# Mutating a minibinder against a Pseudonocardiaceae sensory transduction regulator

The target, a sensory transduction regulator from Pseudonocardiaceae: MNTEAADTAELLSRAREALETYLEVHVDDDGALTFSHNGVPCVIQSTQLAEGLTVLSLTCVVGWDLPDDPAFAAKAAERAGQGLFGTLGVQHAERGLDLTLRYAFPAQGLEISALGTLLMLVVSTASQLRAELT

The starting design, a 92-residue minibinder: NNEFVISLRDIRELFKSFARQFRLFSEYANELADKLRDDDDDDDDDDDERERLRRKLLKVLVALEHFEAQYRGFSELYSQLFRERRRERRNQ

Backbone model:
């Protein structure tokens, strides 16, 4: 097993352990973690930028097929500027607007409790955004 | 519906971990920048390698920018938790 695959697999395993304190986590065929919290589907992936420099990326689908309406888009953009944990994005899709919250961070060496705290901060933010905007 | 509870110990651990990782990413960025500086002898034979190094450096710098913003988020959260704990103590 090469170092990159071992580092990303280890980091994903630790993220799974941290999250399973709070919710059920599934592992996809490519190793990514998937789960849902308060109606928000989430995925965690791991990316190595360099040897020893590995990042976890969390993506939360806050909403989908939302009205393609300028007033709504402006409301979402204003709310995106107020966030502390994660970047809220608005994308035009085939059936309307999709809202995603994305957060990428260096996770190597974090204690399981601290890792879980950070992940749940983002996941909780995504759930709050869904309640506010949809 | 939020059963999750934040501890100040975990926030401090996040600060320490991000500082450690920021240093590692910064050292790598400096290594890449040094390689780009050493290879600026008007030798066009290395254009593909040079472009690859530039792209890698950009990715690391973008990551460092995001890490700095995340530090700011932790500082604000810590301040909020500290204020909440003072309020709770006053109400008891």
């Amino acid at each position: 097993m090469n170092t990159e695959a071992a580092d990303t697999a280890e980091l994903l395993s630790r993220a799974r352990e941290a999250l399973e304190t709070y919710l059920e986590v599934h592992v996809d065929d490519d190793g990514a973690l998937t789960f849902s919290h308060n109606g928000v589907p989430c995925v965690i992936q791991s990316t190595q930028l360099a040897e020893g420099l590995t990042v976890l990326s969390l993506t939360c689908v806050v909403g989908w097929d939302l009205p393609d309406d300028p007033a709504f888009a402006a409301k979402a953009a204003e709310r995106a500027g107020q966030g502390l944990f994660g970047t809220l994005g608005v994308q035009h899709a085939e059936r309307g607007l999709d809202l995603t919250l994305r957060y990428a961070f260096p996770a190597q060496g974090l204690e399981i409790s601290a890792l879980g705290t950070l992940l749940m901060l983002v996941v909780s933010t995504a759930s709050q955004l869904r309640a506010e905007l949809t | 519906n939020n059963e999750f509870v934040i501890s100040l110990r975990d926030i401090r651990e996040l600060f320490k971990s991000f500082a450690r990782q920021f240093r590692l990413f910064s050292e790598y960025a400096n290594e890449l920048a040094d390689k780009l500086r050493d290879d600026d002898d008007d030798d066009d034979d290395d254009d593909d390698e040079r472009e690859r190094l530039r792209r890698k450096l950009l990715k690391v710098l973008v990551a460092l920018e995001h890490f700095e913003a995340q530090y700011r988020g932790f500082s604000e959260l810590y301040s909020q938790l500290f204020r909440e704990r003072r309020r709770e103590r006053r109400n008891q």

The site was largely hydrophobic. Target strands supplied L49, L53, V55 and the stretch from Y103 to P106, a helix presented A114, T117, L118 and L121, and loops added L84, F85, L110 and E111. The binder covered this surface with two helices and an N-terminal loop that reached target Y22.

All structures and binding outcomes here were computed predictions, and none was measured in an experiment. Each trial mutated the baseline, meaning the best design up to that point, and was compared with it.

## Trial 1: F18M

F18, in the binder's first helix, lay against target F105, P106 and L118. With methionine there, the design was less likely to bind, by the model, and the baseline stood. The variant could not be placed reliably on the target. A flexible thioether chain plausibly filled this hydrophobic patch less well than a flat, rigid ring.

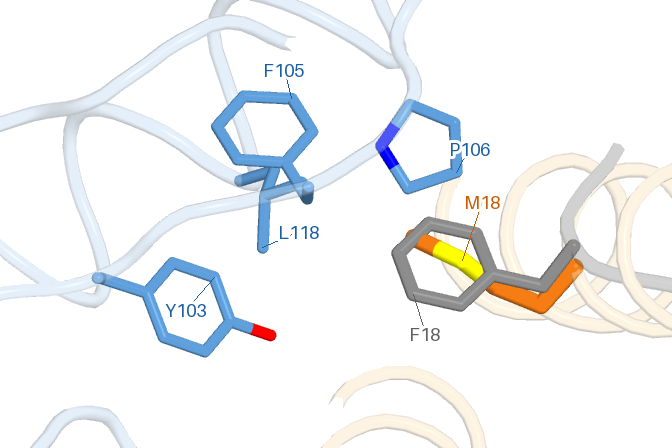
F18M near target F105, P106 and L118, with the old side chain gray, the new one orange and target residues blue. The close-ups each come from a single predicted structure, whose polar contacts are dashed; the text follows the consensus of the predictions, so the two can differ.

## Trial 2: N1L

The binder's first residue, N1, had no lasting contact with the target. Leucine was predicted to be tolerated, without benefit, and was not kept. It reached target Y22 and L23, while binder N2 gained packing and a backbone hydrogen bond with target T21. Contacts at a mobile chain end may have been worth too little to register.

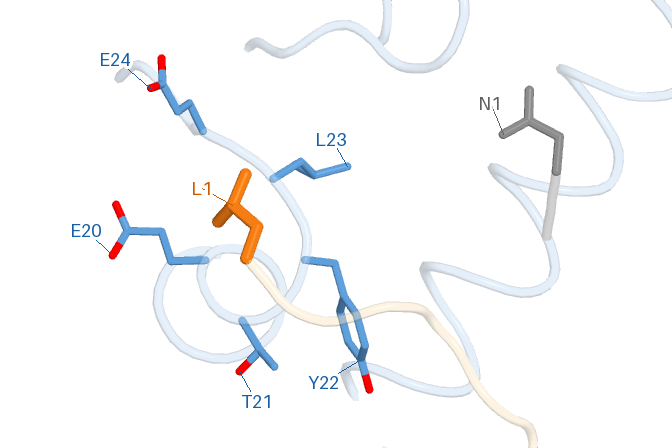
N1L beside target T21, Y22 and L23, with the old binder superposed on the new pose.

## Trial 3: F4I/Q21S/A63V/L77V

F4, in the binder's loop, rested on target Y22, T117, M120 and L121, and binder Q21 met target P106. In the second helix, A63 grazed target L49 and L77 touched target F85 and L121. The combination underperformed in silico and was dropped. It gave no dependable pose. Three of the side chains had shrunk, so lost packing was a reasonable guess, but no single mutation could be blamed.

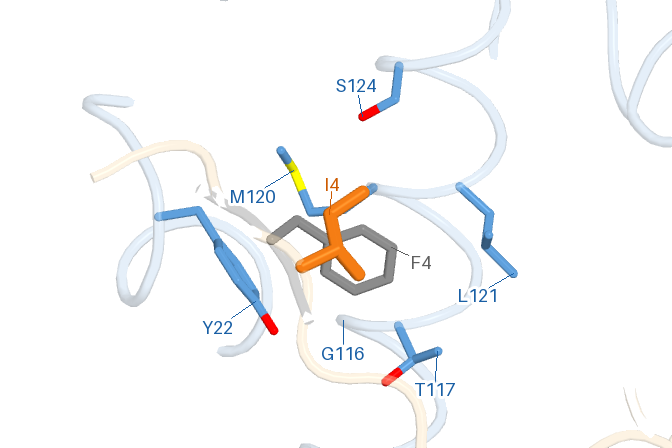
F4I among target Y22, T117, M120 and L121.

## Trial 4: F25Y/V60T/A69N/Q70S

Binder F25 sat on target L49, L53 and V55, while V60 and A69 in the second helix had no consistent partners. Binder Q70 leaned on target Y103 and hydrogen-bonded to the A104 backbone. The variant was far superior by the score and became the baseline.

The pose shifted. Binder Y25 kept the old ring's contacts, added target T54 and P106, and hydrogen-bonded to the T54 backbone. Binder T60 reached target L49, and binder N69 met target L84. Binder S70 touched target F85 and Y103, with a hydrogen bond to Y103 and a main-chain one to L84. Elsewhere, binder Q21 gained a hydrogen bond to the target P106 backbone, while binder R9 and D10 lost their links to target E111 and S113, respectively. Tyrosine probably suited a greasy patch with exposed backbone, and the small serine may have let the helix settle closer, but the credit belonged to the set.

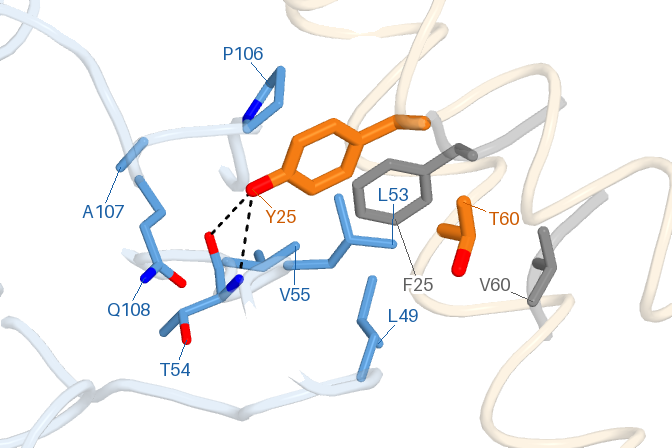
F25Y and V60T with target L49, L53, T54, V55 and P106.

## Trial 5: Y25R/F67Y/R72A/E76D

Binder Y25 covered the strand patch and bonded to the target T54 backbone. Binder F67 contacted target P106 and L118, and binder R72 and E76 only brushed target L84. These mutations were predicted to be severely damaging and were discarded. No trustworthy pose emerged. Putting a charged arginine among the target's leucines and valine was a likely cause, though it was not tested alone.

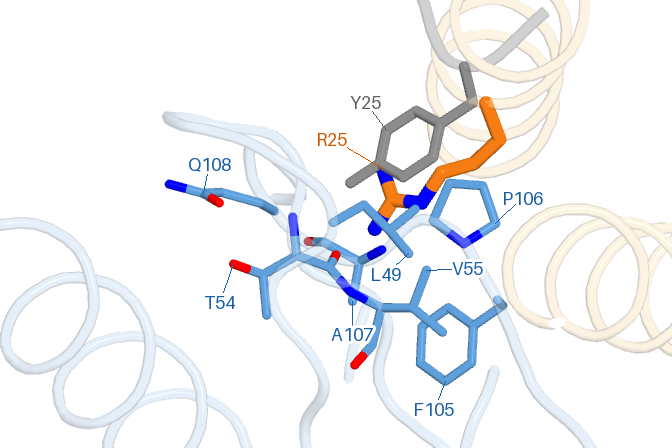
Y25R laid onto the earlier design's pose, near target L49, T54, V55 and P106.

## Trial 6: V5R

V5, in the binder's N-terminal loop, did not engage the target in any regular way. Arginine was expected to enhance affinity and was carried forward. It found no stable partner either, so the contacts did not explain the gain.

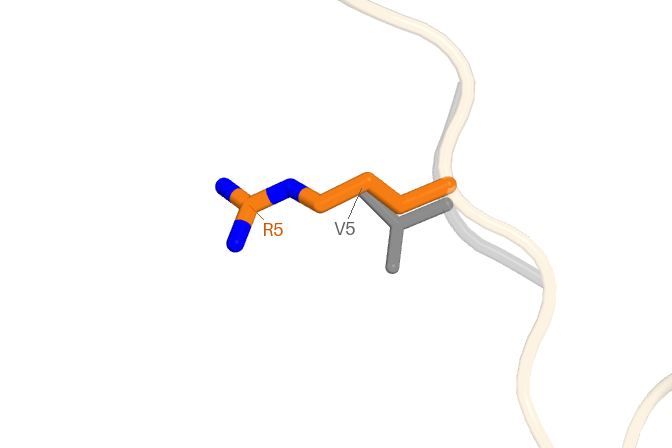
V5R, with no target residue near enough to be drawn.

## Trial 7: D10T/L24M/Y28R/K56Q

In the first helix, D10 touched target T117, L24 skimmed target L53, and Y28 lay across target L49, A50 and L53. Binder Y28 and K56 both hydrogen-bonded to the target L49 backbone. By the model, this variant was far less likely to bind, and it was set aside. Its position on the target was uncertain. As in trial 5, arginine had replaced a tyrosine on hydrophobic strands, a suggestive parallel, although the other mutations could have contributed.

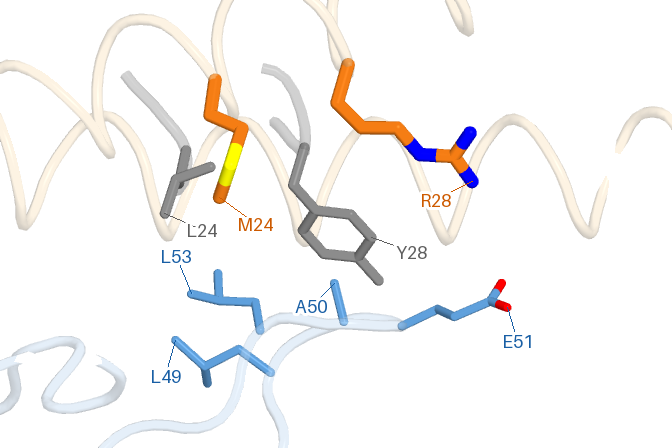
Y28R and L24M beside target L49, A50, E51 and L53.

## Trial 8: G73L

G73, in the second helix, made only glancing contact with target L84 and F85. Leucine proved inferior by the score, so glycine stayed. The new side chain pressed against target G83, L84 and F85, while binder R72 lost its contact with L84. The helix probably ran too close to this target loop to take extra bulk comfortably.

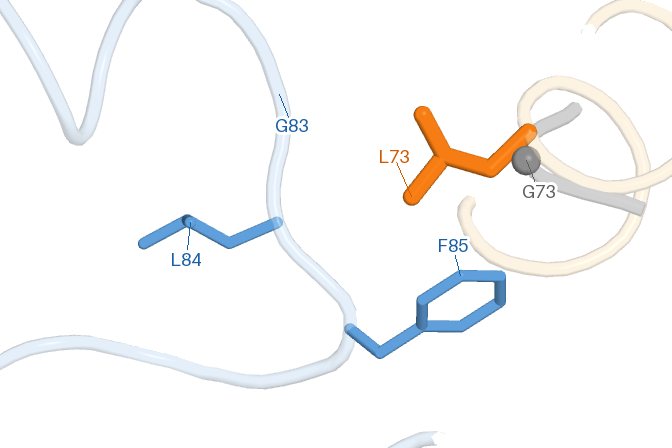
G73L against target G83, L84 and F85.

## Trial 9: Q21D/K59E

Binder Q21 hydrogen-bonded to the target backbone at P106 and Q108 and touched P106 and L110. K59, in the second helix, lightly met target T47 and L49. The pair was expected to reduce affinity sharply and was rejected. Binder D21 still touched target P106 but lost both hydrogen bonds; binder E59 lay on target L49, and binder F18 gained target F105. Aspartate cannot donate to backbone carbonyls as an amide can, and either new carboxylate may have been costly to desolvate on a nonpolar surface.

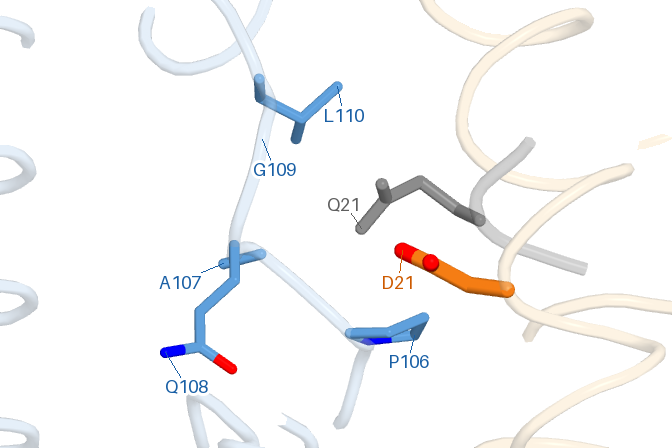
Q21D near target P106, Q108 and L110.

## Trial 10: F4L/F67H

Binder F4 occupied the patch formed by target Y22, T117, M120 and L121, and binder F67 touched target P106 and L118. In silico the double mutant underperformed badly, leaving the baseline unchanged. Binder L4 kept the same partners, but H67 disengaged. Binder I6 also lost target L121, while binder F18 picked up target F105. A polar imidazole may have been unwelcome in this hydrophobic spot, or leucine may have filled the loop's patch less fully.

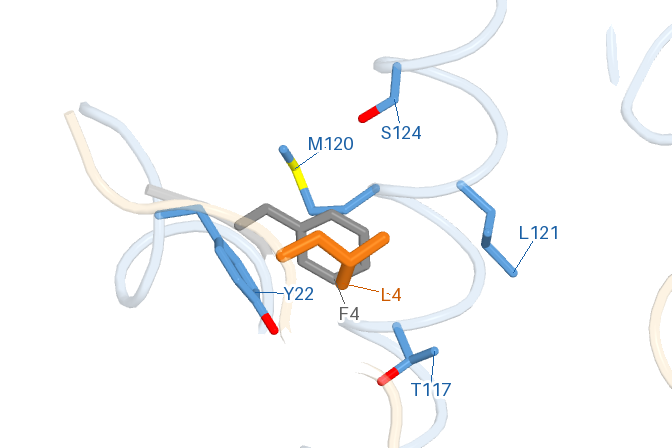
F4L among target Y22, T117, M120 and L121.

## Trial 11: A63V

In the baseline pose, A63 of the second helix faced target V55 and F105. Valine was predicted to be advantageous and joined the baseline. It contacted target V55, A104 and P106, its extra methyl groups probably filling space over the strands. The same mutation had been part of the losing set in trial 3, where its companions or the earlier pose may have hidden its value.

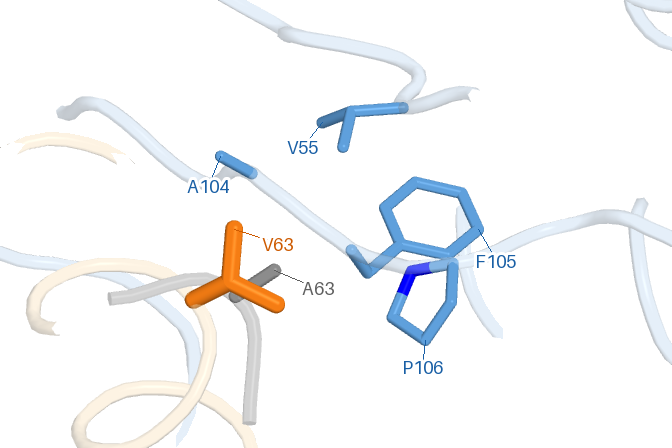
A63V with target V55, A104, F105 and P106.

## Trial 12: R86Q

R86, late in the second helix, had no persistent partner on the target. The glutamine variant was about equally likely to bind, by the model, and was not adopted. Binder Q86 also stayed out of the interface, which presumably explained the indifference.

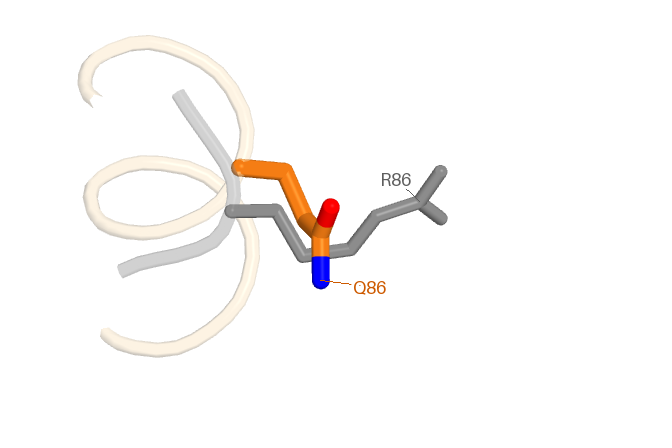
R86Q, with no target residue within drawing range.

## Trial 13: R5E/R9L

Binder R5 now just reached target T117, and R9 in the first helix again formed a salt bridge with target E111. The pair performed on a par with the baseline in silico, and both arginines were retained. Neither new residue held on to the target, and binder N1 lost a hydrogen bond to the target Y22 backbone. The salt bridge therefore seemed dispensable, and positive charge looked an unlikely explanation for trial 6.

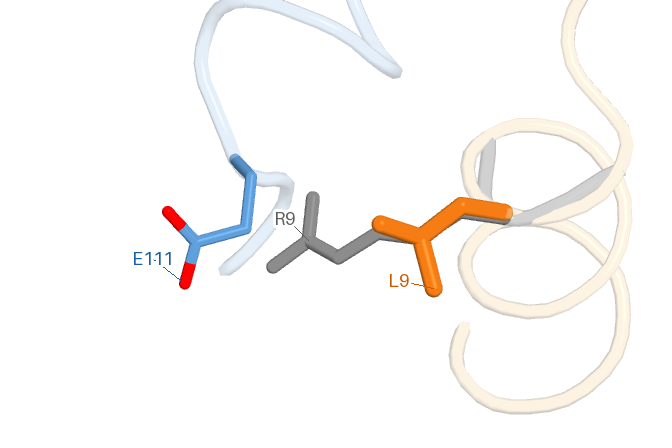
R9L and target E111.

## Trial 14: L14A

L14, in the first helix, nestled among target L110, A114 and L118. Alanine was far inferior by the score, and leucine remained. The methyl group made only faint contact with target L110, and the bond from binder N1 to target Y22 was again lost. Most likely the truncation left an important hydrophobic hollow unfilled.

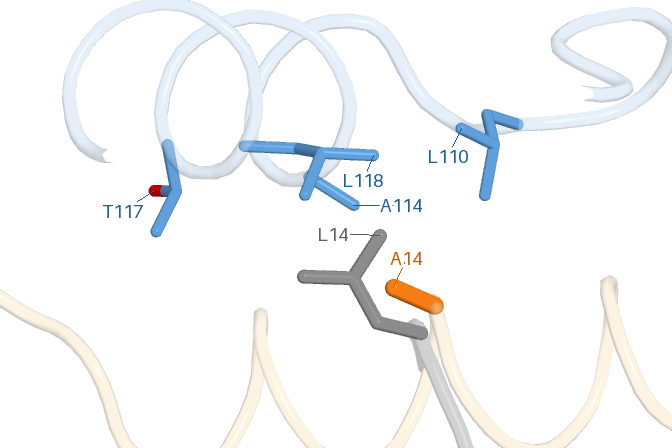
L14A with target L110, A114, T117 and L118.

## Trial 15: Q21N/F67L

By this stage binder Q21 simply rested on target P106, and binder F67 no longer made steady contact. The double mutant outperformed the baseline in silico and replaced it. Binder N21 and L67 both touched target P106. Asparagine preserved a neutral amide, unlike the earlier serine and aspartate, and leucine may have fitted beside binder V63 better than a ring did. Their contributions could not be separated.

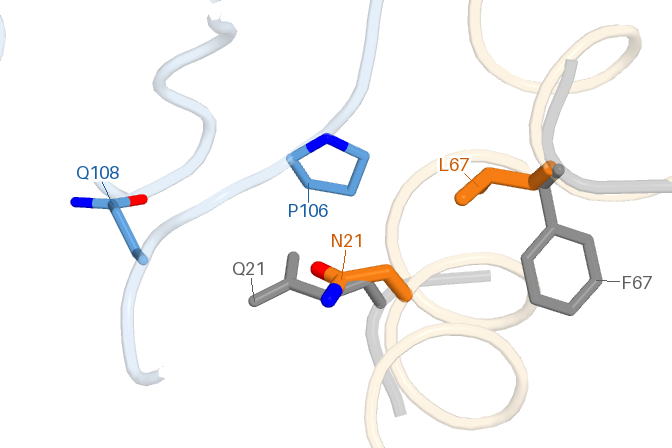
Q21N and F67L near target P106 and Q108.

## Trial 16: H66N

H66, in the second helix, lay against target Y103 and A104 and hydrogen-bonded to target T87 and the A104 backbone. Asparagine was expected to leave affinity about the same, and histidine was kept. Binder N66 retained target Y103 and the backbone bond but lost the bond to T87, while binder I6 lost target L121. An amide could apparently do the useful part of the imidazole's job.

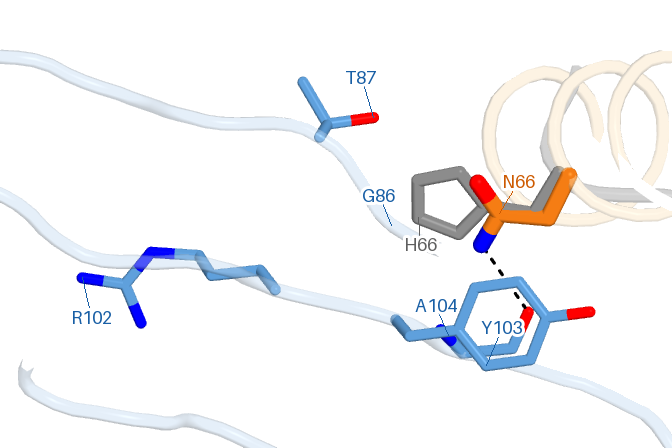
H66N beside target T87, Y103 and A104.

## Trial 17: N2T/L67Y

Binder N2 touched target T21, and binder L67 sat on target P106. The pair was predicted to be damaging and was not taken up. Binder T2 kept its contact and added a main-chain hydrogen bond with target T21, whereas binder Y67 scarcely reached target P106. Poorer packing by the larger, more polar ring seemed the likelier cause, although neither mutation was tried alone.

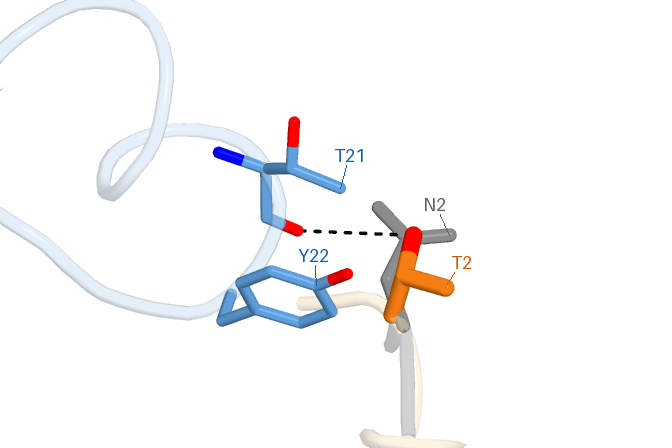
N2T next to target T21 and Y22.

## The best design and what the target wants

The best design came from trial 15: NNEFRISLRDIRELFKSFARNFRLYSEYANELADKLRDDDDDDDDDDDERERLRRKLLKTLVVLEHLENSYRGFSELYSQLFRERRRERRNQ

It carried V5R/Q21N/F25Y/V60T/A63V/F67L/A69N/Q70S. By the model it was far more likely to bind than the starting design, and its interface was predicted with confidence.

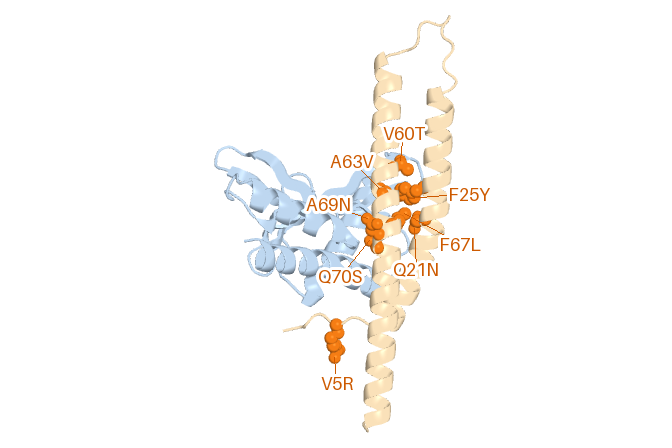
The final complex, with the target pale blue, the binder pale orange and side chains that differ from the start as orange spheres.

The predictions favored a closely fitted hydrophobic interface. On the binder, single mutations supported leucine at 14 against target L110, A114 and L118, phenylalanine at 18 against target F105 and L118, and valine at 63 over target V55 and A104. Binder F4, F74 and L77 extended this surface, though their individual worth was not established.

Evidence from combined mutations favored binder tyrosines at 25 and 28 on the patch around target L49 and L53, where a ring could pack and a hydroxyl could reach backbone. It also pointed to a neutral amide at binder position 21 and leucine at 67, both beside target P106. Near the target loop at L84 and F85, the predictions preferred small binder residues: glycine at 73 and, as part of a set, serine at 70. Either histidine or asparagine served at binder position 66, bonding to the target A104 backbone.

The predictions argued against trimming binder L14, replacing the F18 ring with methionine, or adding bulk at 73. With less certainty about the individual culprits, they also disfavored arginine at 25 or 28, acids at 21 and 59, and polar rings at 67. Extra contacts at the binder's N-terminal tip and the salt bridge to target E111 made little predicted difference.